Nanobody substitutions against a DUF1801 protein

The target is a DUF1801 domain-containing protein from an Anaerolineales bacterium.

Target sequence: MIKKTKLTGTQEVELYIEETDHPLKNEIIALRKIILALDSDITEHIKWNAPSFCVNGEDRFTFKLNSPQAVDIVFHRGAKVKVMPEGRLIEDPNGLLKWATNDRAVATFTNMNAIQNNEFILTELIKEWKKVTA

Starting nanobody, numbered sequentially rather than by an antibody scheme: EVQLVESGGGLVQPGGSLRLSCAASGFISKFAELSWVRQAPGKGLEWVSYIEFRGGEINYADSVKGRFTISRDNSKNTLYLQMNSLRAEDTASYYCAREGILPGYPDVWGQGTLVTVSS

Predicted complex (target, then binder):
Amino acid sequence: MIKKTKLTGTQEVELYIEETDHPLKNEIIALRKIILALDSDITEHIKWNAPSFCVNGEDRFTFKLNSPQAVDIVFHRGAKVKVMPEGRLIEDPNGLLKWATNDRAVATFTNMNAIQNNEFILTELIKEWKKVTA
Amino acid sequence: EVQLVESGGGLVQPGGSLRLSCAASGFISKFAELSWVRQAPGKGLEWVSYIEFRGGEINYADSVKGRFTISRDNSKNTLYLQMNSLRAEDTASYYCAREGILPGYPDVWGQGTLVTVSS
């Protein structure tokens, strides 16, 4: 085949996962499933060298995989510069998020047990982020 | 471990050509958005060119349009900048960069390669 066929967003992510040798590959797969299962309207593609998940075509949750020891989920409002909100966009009573700014925060997972133990909390945070950034 | 290494800079006469290379290691470059950024002596950073994941979107600064061509070879994990019709104002250190989520904040930078355009 000498001609490249355009991939769908899901096909891009599947290719990425097939090719990655990240030590936490199983955790990446698990977190991807959790995010996609939340709502059928969430789409995926590769952006910024990682799986990224979109709501209404806008990136909102993006993996950061630079460390071989962690899978980070960056909660954000996409690439466009926006007016900074006066306070953090959502409540985080369990402290799962580390906030970089009022509109950017990171959840960090280092193993499968951490994902399993925090799946409900993560799901609730994703729902709230999706709602307030719609 | 993640690295970008530029090469191909040097001294060239006005009207000449150079091809810059940027070798990526520690990541699969075909999944990345990559840029060439330059800094002329005593000046700030100028984004010269940008290539999107899988080559979908390509952008150039107005100052280089029609003269510079960005490309990449995914089988070699390498980004290129073909520079033609060089002018004295193209004299700068040229950096290869991997773009992050925040505009203007690449998450990986190369060390740079110097291009001097002088008669």
């Amino acid at each position: 085949m000498i001609k490249k066929t355009k991939l769908t967003g899901t096909q891009e992510v599947e290719l990425y996962i097939e090719e990655t040798d990240h030590p936490l590959k199983n955790e990446i797969i698990a977190l991807r499933k959790i995010i996609l299962a939340l709502d059928s309207d969430i789409t995926e593609h590769i952006k910024w060298n990682a799986p990224s998940f979109c709501v209404n075509g806008e990136d909102r949750f993006t993996f950061k995989l630079n460390s071989p020891q962690a899978v980070d989920i960056v909660f954000h409002r996409g690439a466009k510069v926006k007016v900074m909100p006066e306070g953090r966009l959502i409540e985080d009573p369990n402290g799962l998020l580390k906030w970089a700014t009022n509109d950017r925060a990171v959840a960090t997972f280092t193993n499968m047990n951490a994902i399993q133990n925090n799946e409900f909390i993560l799901t609730e945070l994703i729902k709230e982020w999706k709602k307030v950034t719609a | 471990e993640v690295q970008l290494v530029e090469s191909g800079g040097g001294l060239v006469q006005p009207g000449g050509s150079l091809r810059l290379s940027c070798a990526a290691s520690g990541f699969i470059s075909k999944f990345a958005e990559l840029s060439w950024v330059r800094q002329a002596p005593g000046k700030g950073l100028e984004w010269v060119s940008y290539i999107e994941f899988r080559g979908g979107e390509i952008n150039y600064a107005d100052s280089v349009k029609g003269r510079f061509t960005i490309s990449r070879d995914n089988s070699k994990n390498t980004l290129y900048l073909q520079m033609n019709s060089l002018r004295a104002e193209d004299t700068a250190s040229y950096y290869c960069a991997r773009e992050g989520i925040l505009p203007g904040y690449p998450d990986v930078w190369g060390q740079g390669t110097l291009v001097t355009v002088s008669s």

All structures and binding outcomes here are computed predictions, and none has been measured in an experiment.

What happens to target engagement when the binder has tyrosine in place of Lys30 and methionine in place of Glu33?

Prediction: Probably weaker engagement. In the starting design, our first template, these CDR1 residues both make polar contacts: Lys30 forms a salt bridge with target Glu19, and Glu33 hydrogen-bonds to the backbone of target Trp48. The mutant loses both charges and cannot be placed reliably on the target. Either substitution could be responsible, and neither is kept.

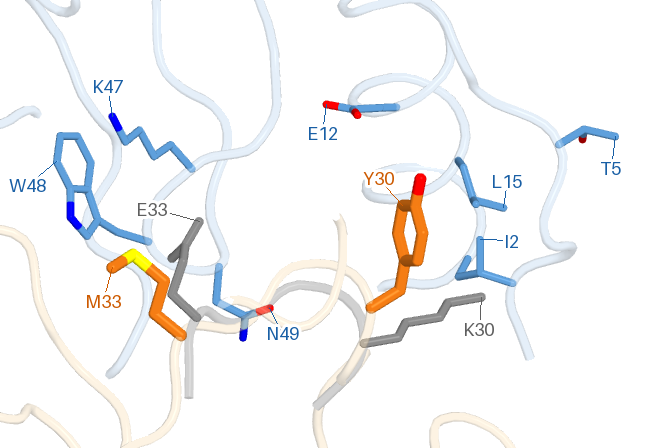
Tyrosine and methionine in place of Lys30 and Glu33, with old side chains gray, new ones orange and target residues, including Leu15 and Trp48, blue. Only one of the repeated predictions is pictured each time, with dashes for its possible hydrogen bonds; the discussion ignores those that don't recur across predictions.

Would a mutant with only serine in place of Glu33 bind more weakly than the template, or more strongly?

Prediction: More weakly, most likely. Again no dependable binding arrangement emerges. Serine is short and neutral, so glutamate's reach or charge may be helping to hold this template in place. Glu33 stays.

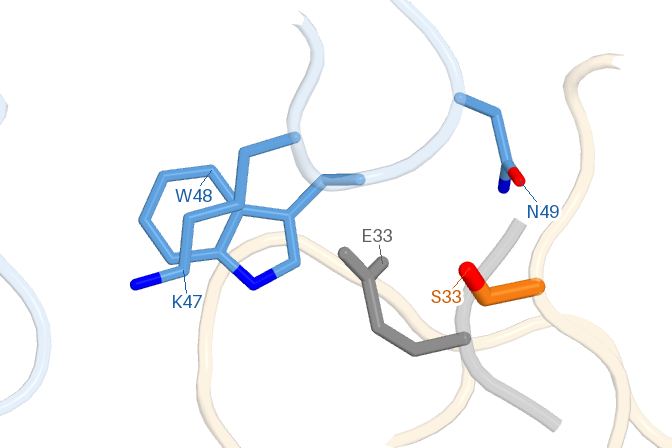
Serine in place of Glu33, beside target Lys47, Trp48 and Asn49.

What consequence does arginine in place of Lys30 have for binding?

Prediction: Binding becomes stronger. Arginine preserves the salt bridge with target Glu19. Binder Ile28 gains contact with target Tyr16 and Thr20, and binder Arg54 hydrogen-bonds to the backbone of target Ile46, although binder Phe31 stops packing against target Glu19 and Asn49. The broader charged group may let CDR1 settle differently along the target helix. This mutant becomes the template.

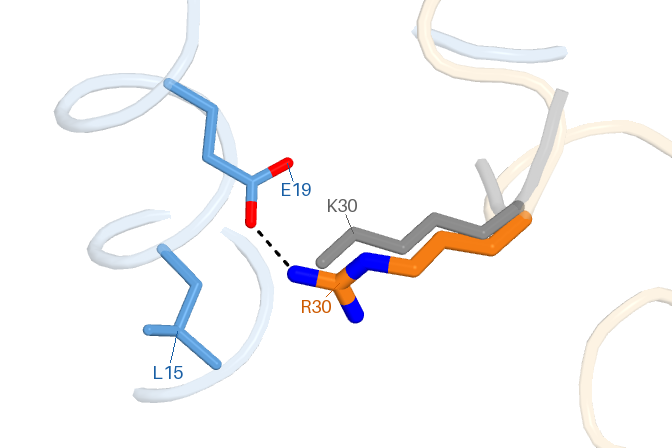
Arginine in place of Lys30, with target Leu15 and Glu19.

Does arginine in place of Pro103, in CDR3, leave binding unchanged?

Prediction: No, binding goes down. Proline only grazes target Ala79, whereas arginine rests against that loop residue and forms a backbone-to-backbone hydrogen bond with it. These contacts do not explain the decline, and the template is retained.

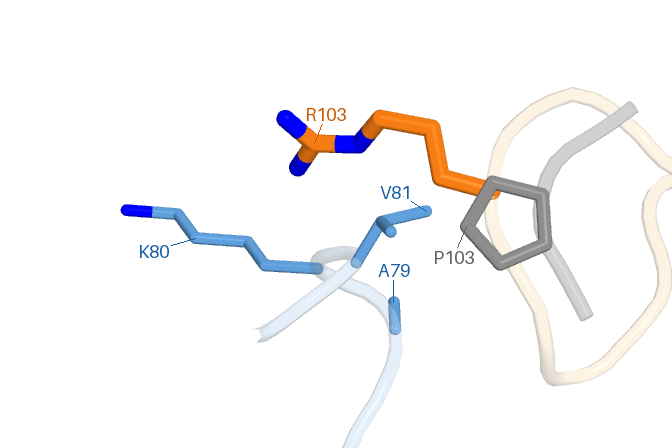
Arginine in place of Pro103, with target Ala79, Lys80 and Val81.

Does aspartate in place of Gly104 make the binder stick better?

Prediction: Yes, it improves binding. Neither residue makes a lasting target contact here, but binder Asp107 gains a hydrogen bond to target Asn66. Replacing flexible glycine may help indirectly by shaping CDR3. Asp104 joins the template.

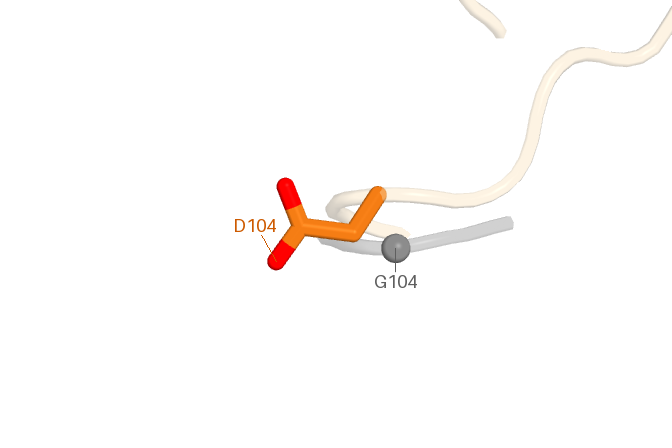
Aspartate in place of Gly104, with no target residue near enough to draw.

How would you characterise the effect of tyrosine in place of Phe31, with valine in place of both Gly100 and Ile101?

Prediction: Very unfavourable, as binding suffers greatly. In the template, Phe31 lies against target Leu15, Tyr16 and Ile46, the Gly100 backbone hydrogen-bonds to target Trp48, and Ile101 nestles among target Trp48, Thr62, Val74 and His76. The mutant has no reliable placement and is dropped. An added hydroxyl, a more restricted backbone or a shorter hydrophobic side chain could each be the cause.

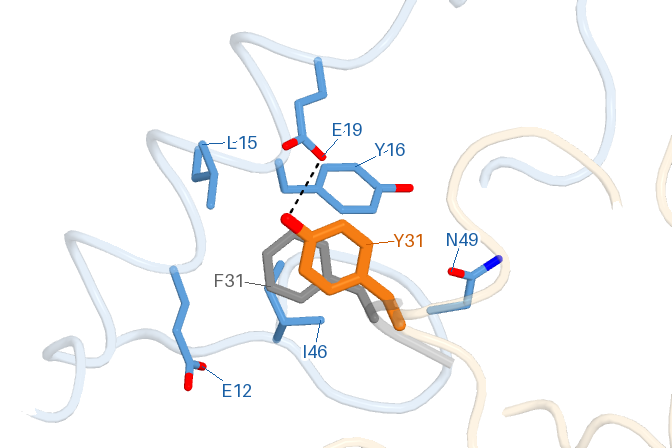
Tyrosine in place of Phe31, with target Leu15, Tyr16, Ile46 and Asn49.

What do threonine in place of Gly100 and glutamate in place of Ile101 do to engagement?

Prediction: They probably weaken it. Threonine keeps the backbone hydrogen bond to target Trp48. Glutamate still meets target Trp48 and His76 and adds a salt bridge with target Arg104, but gives up target Thr62 and Val74. The charge pair may not repay the lost hydrophobic packing, though threonine could share the blame. The template stands.

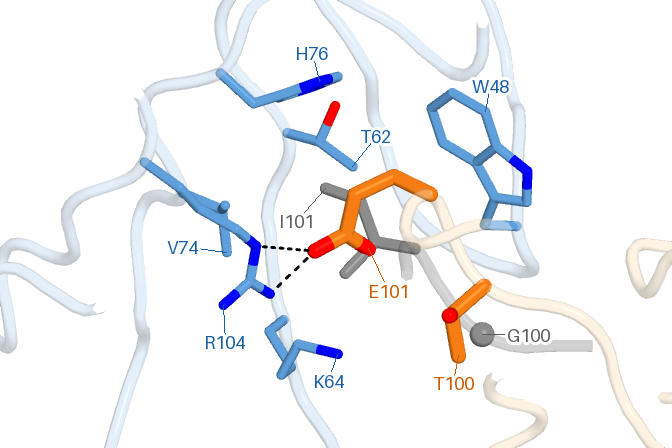
Threonine and glutamate in place of Gly100 and Ile101, with target Trp48, His76 and Arg104.

Would isoleucine in place of Phe53, with histidine in place of Ile101, bind more weakly or more strongly?

Prediction: Far more weakly, most likely. The template's Phe53, in CDR2, leans on target Glu12 and Ile46, while its Ile101 covers the patch around target Trp48. Removing a ring at one site and adding polarity at the other may loosen both, but the modelled complex is too uncertain to tell. Neither substitution is kept.

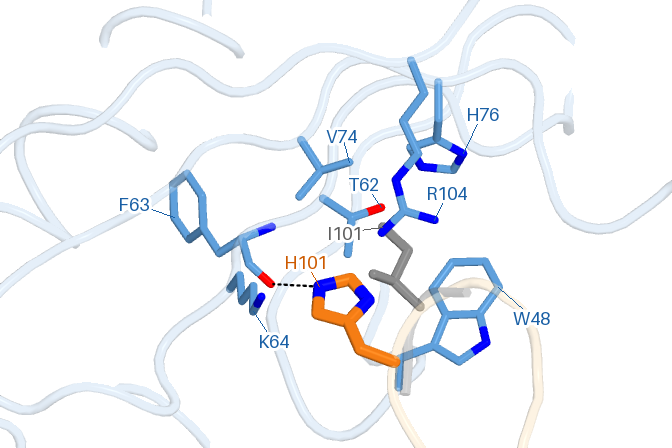
Histidine in place of Ile101, with target Trp48, Thr62, Val74 and His76.

What follows from methionine in place of both Phe53 and Arg98, plus threonine in place of Ile101?

Prediction: Binding becomes much weaker. The same two packing sites change, and methionine cannot reproduce the hydrogen bonds from binder Arg98 to target Asn49 and Asn66. With no trustworthy bound structure and three substitutions at once, the cause stays open. The template is unchanged.

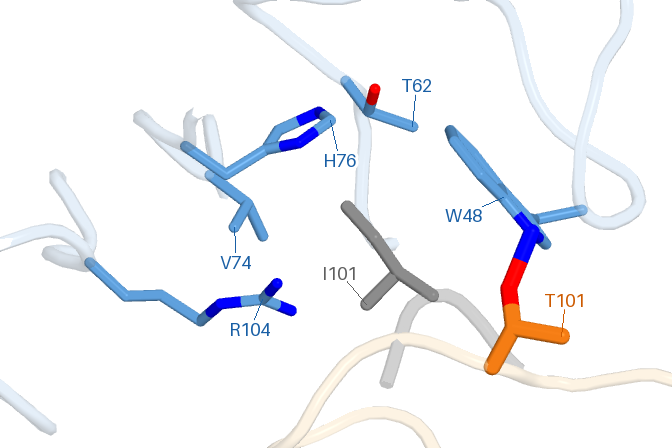
Threonine in place of Ile101, with target Trp48, Thr62, Val74 and His76.

Is binding unchanged with just phenylalanine in place of Ile101?

Prediction: No, it falls steeply. The ring keeps isoleucine's contacts with target Trp48, Val74 and His76 and reaches target Arg104, but loses target Thr62. It may sit poorly in this version of CDR3, although that exchange hardly explains so large a fall. The mutant is set aside.

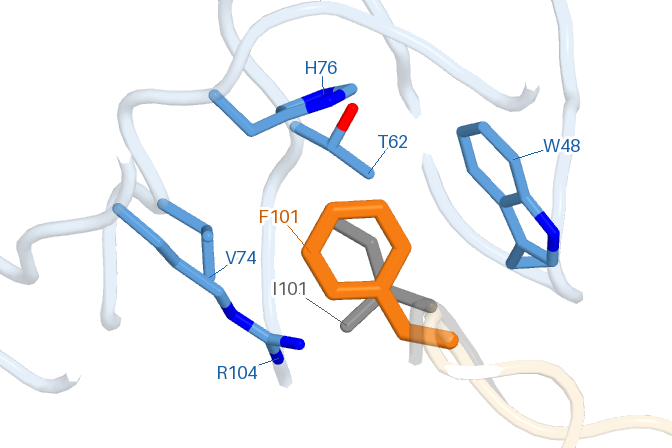
Phenylalanine in place of Ile101, with target Trp48, Thr62 and Arg104.

Does the binder stick better with phenylalanine in place of both Ser29 and Ile101, and arginine in place of Pro103?

Prediction: Yes, binding improves. Phe101 now retains all of isoleucine's partners, including target Thr62, and adds target Arg104. Where proline merely brushes target Arg104, Arg103 hydrogen-bonds to the backbone of target Gly78 and Ala79 and lies against target Val81. Binder position 29 has no stable contact before or after. Elsewhere, binder Glu33 trades its bond to target Trp48 for a salt bridge with target Lys47, and the backbone of binder Glu99 bonds to target Asn49.

Phe101 and Arg103 each hurt alone, so they may accommodate one another, or Phe29 may help indirectly. All three enter the template.

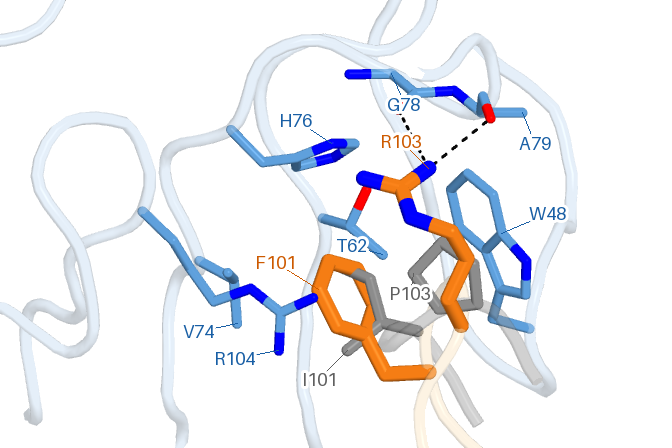
Phenylalanine and arginine in place of Ile101 and Pro103, with target Trp48, Thr62, Gly78 and Ala79.

How would you describe the effect of threonine in place of Ile58 and glycine in place of Tyr105?

Prediction: Favourable, with improved binding. Neither position 58 in CDR2 nor position 105 in CDR3 touches the target consistently, before or after, so contacts offer no explanation. Both substitutions are carried forward.

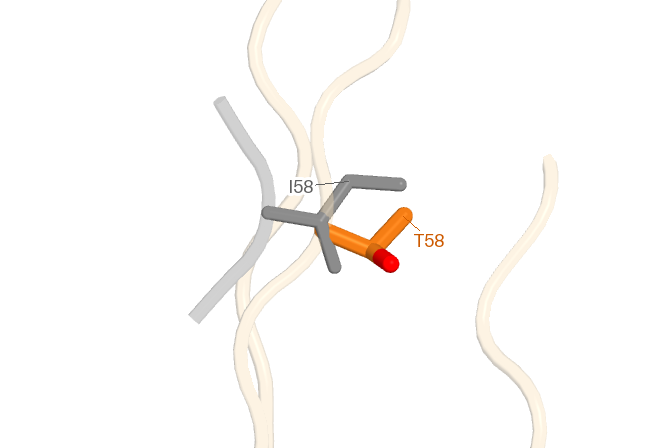
Threonine in place of Ile58, with no target residue near enough to draw.

How does engagement respond to aspartate in place of both Glu33 and Gly55, plus tyrosine in place of Pro106?

Prediction: It probably strengthens. Unlike glycine, Asp55 engages the target, forming a salt bridge with its Lys6, which binder Arg54 now also touches. Shortening Glu33 removes only glancing contacts with target Lys47 and Asn49, and binder position 106 still has no regular partner. The new charge pair is a plausible reason, though no mutant isolates it. This becomes the template.

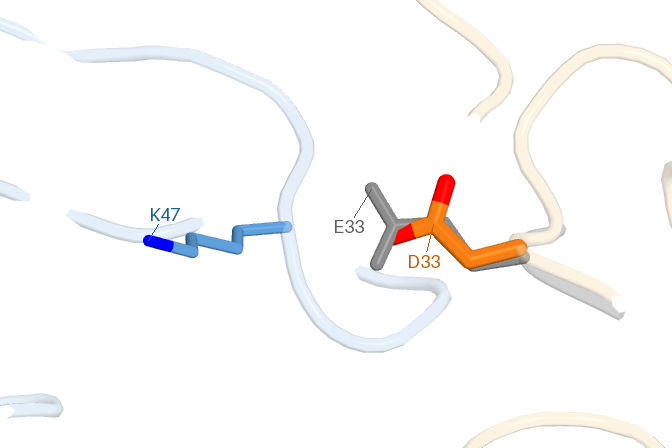
Aspartate in place of Glu33, with target Lys47.

Would leucine in place of Phe101, glycine in place of Arg103 and tyrosine in place of Asp104 give weaker or stronger binding?

Prediction: Much weaker, most likely. Leucine loses the ring's contacts with target His76 and Arg104, and glycine lets go of target Gly78, Ala79 and Val81. Binder Asp104 forms a salt bridge with target Arg104 in this template, whereas tyrosine rests on target Lys64. Together these losses probably loosen CDR3, and the template is kept.

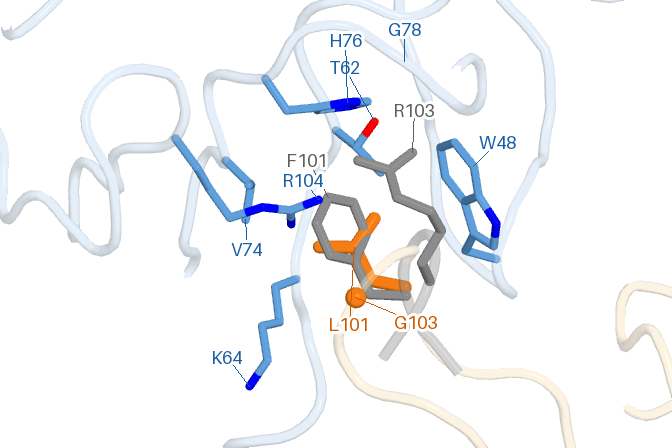
Leucine and glycine in place of Phe101 and Arg103, with target Trp48, His76, Gly78 and Arg104.

What is the consequence of arginine in place of Asp55, isoleucine in place of Phe101 and proline in place of Asp104?

Prediction: Binding becomes far weaker. Arg55 puts a positive charge beside target Lys6, replacing a salt bridge, and proline abandons the bridge to target Arg104. Isoleucine still covers the hydrophobic patch, which suggests that the lost charge pairs matter, though the effects cannot be separated. None of these substitutions is adopted.

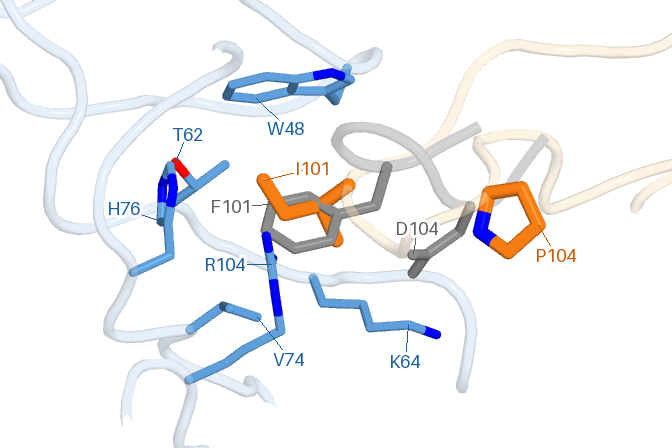
Isoleucine and proline in place of Phe101 and Asp104, with target Trp48, Lys64 and Arg104.

The best design, predicted to bind far better than the start, carries Phe29, Arg30, Asp33, Asp55, Thr58, Phe101, Arg103, Asp104, Gly105 and Tyr106.

Final sequence: EVQLVESGGGLVQPGGSLRLSCAASGFIFRFADLSWVRQAPGKGLEWVSYIEFRDGETNYADSVKGRFTISRDNSKNTLYLQMNSLRAEDTASYYCAREGFLRDGYDVWGQGTLVTVSS

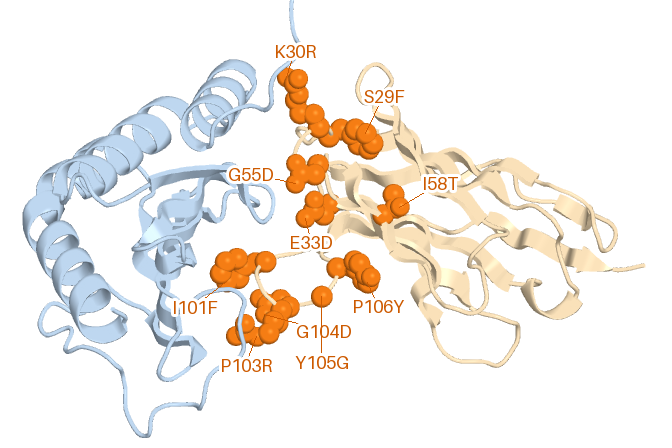
The final complex, with the target pale blue, the binder pale orange and side chains that differ from the start as orange spheres.

Against this target, the predictions favour a CDR1 that lays hydrophobic Ile28 and Phe31 along the helix around target Tyr16, with arginine at position 30 facing target Glu19. In CDR2 they favour keeping Phe53 and Arg54 against target Glu12 and Ile46, with an acid at position 55 for target Lys6. In CDR3 they favour a hydrophobic residue at position 101 on target Trp48, Thr62, Val74 and His76, arginine at 103 against the backbone of target Gly78 and Ala79, and aspartate at 104 opposite target Arg104. Binder Arg98 and Glu99 hold target Asn49.

The predictions disfavour mutants with polar or smaller residues at binder position 101, or a positive charge at 55, though these always come with other substitutions. They also argue against adding Phe101 or Arg103 singly, since those two are favoured only together, in designs that also carry Phe29.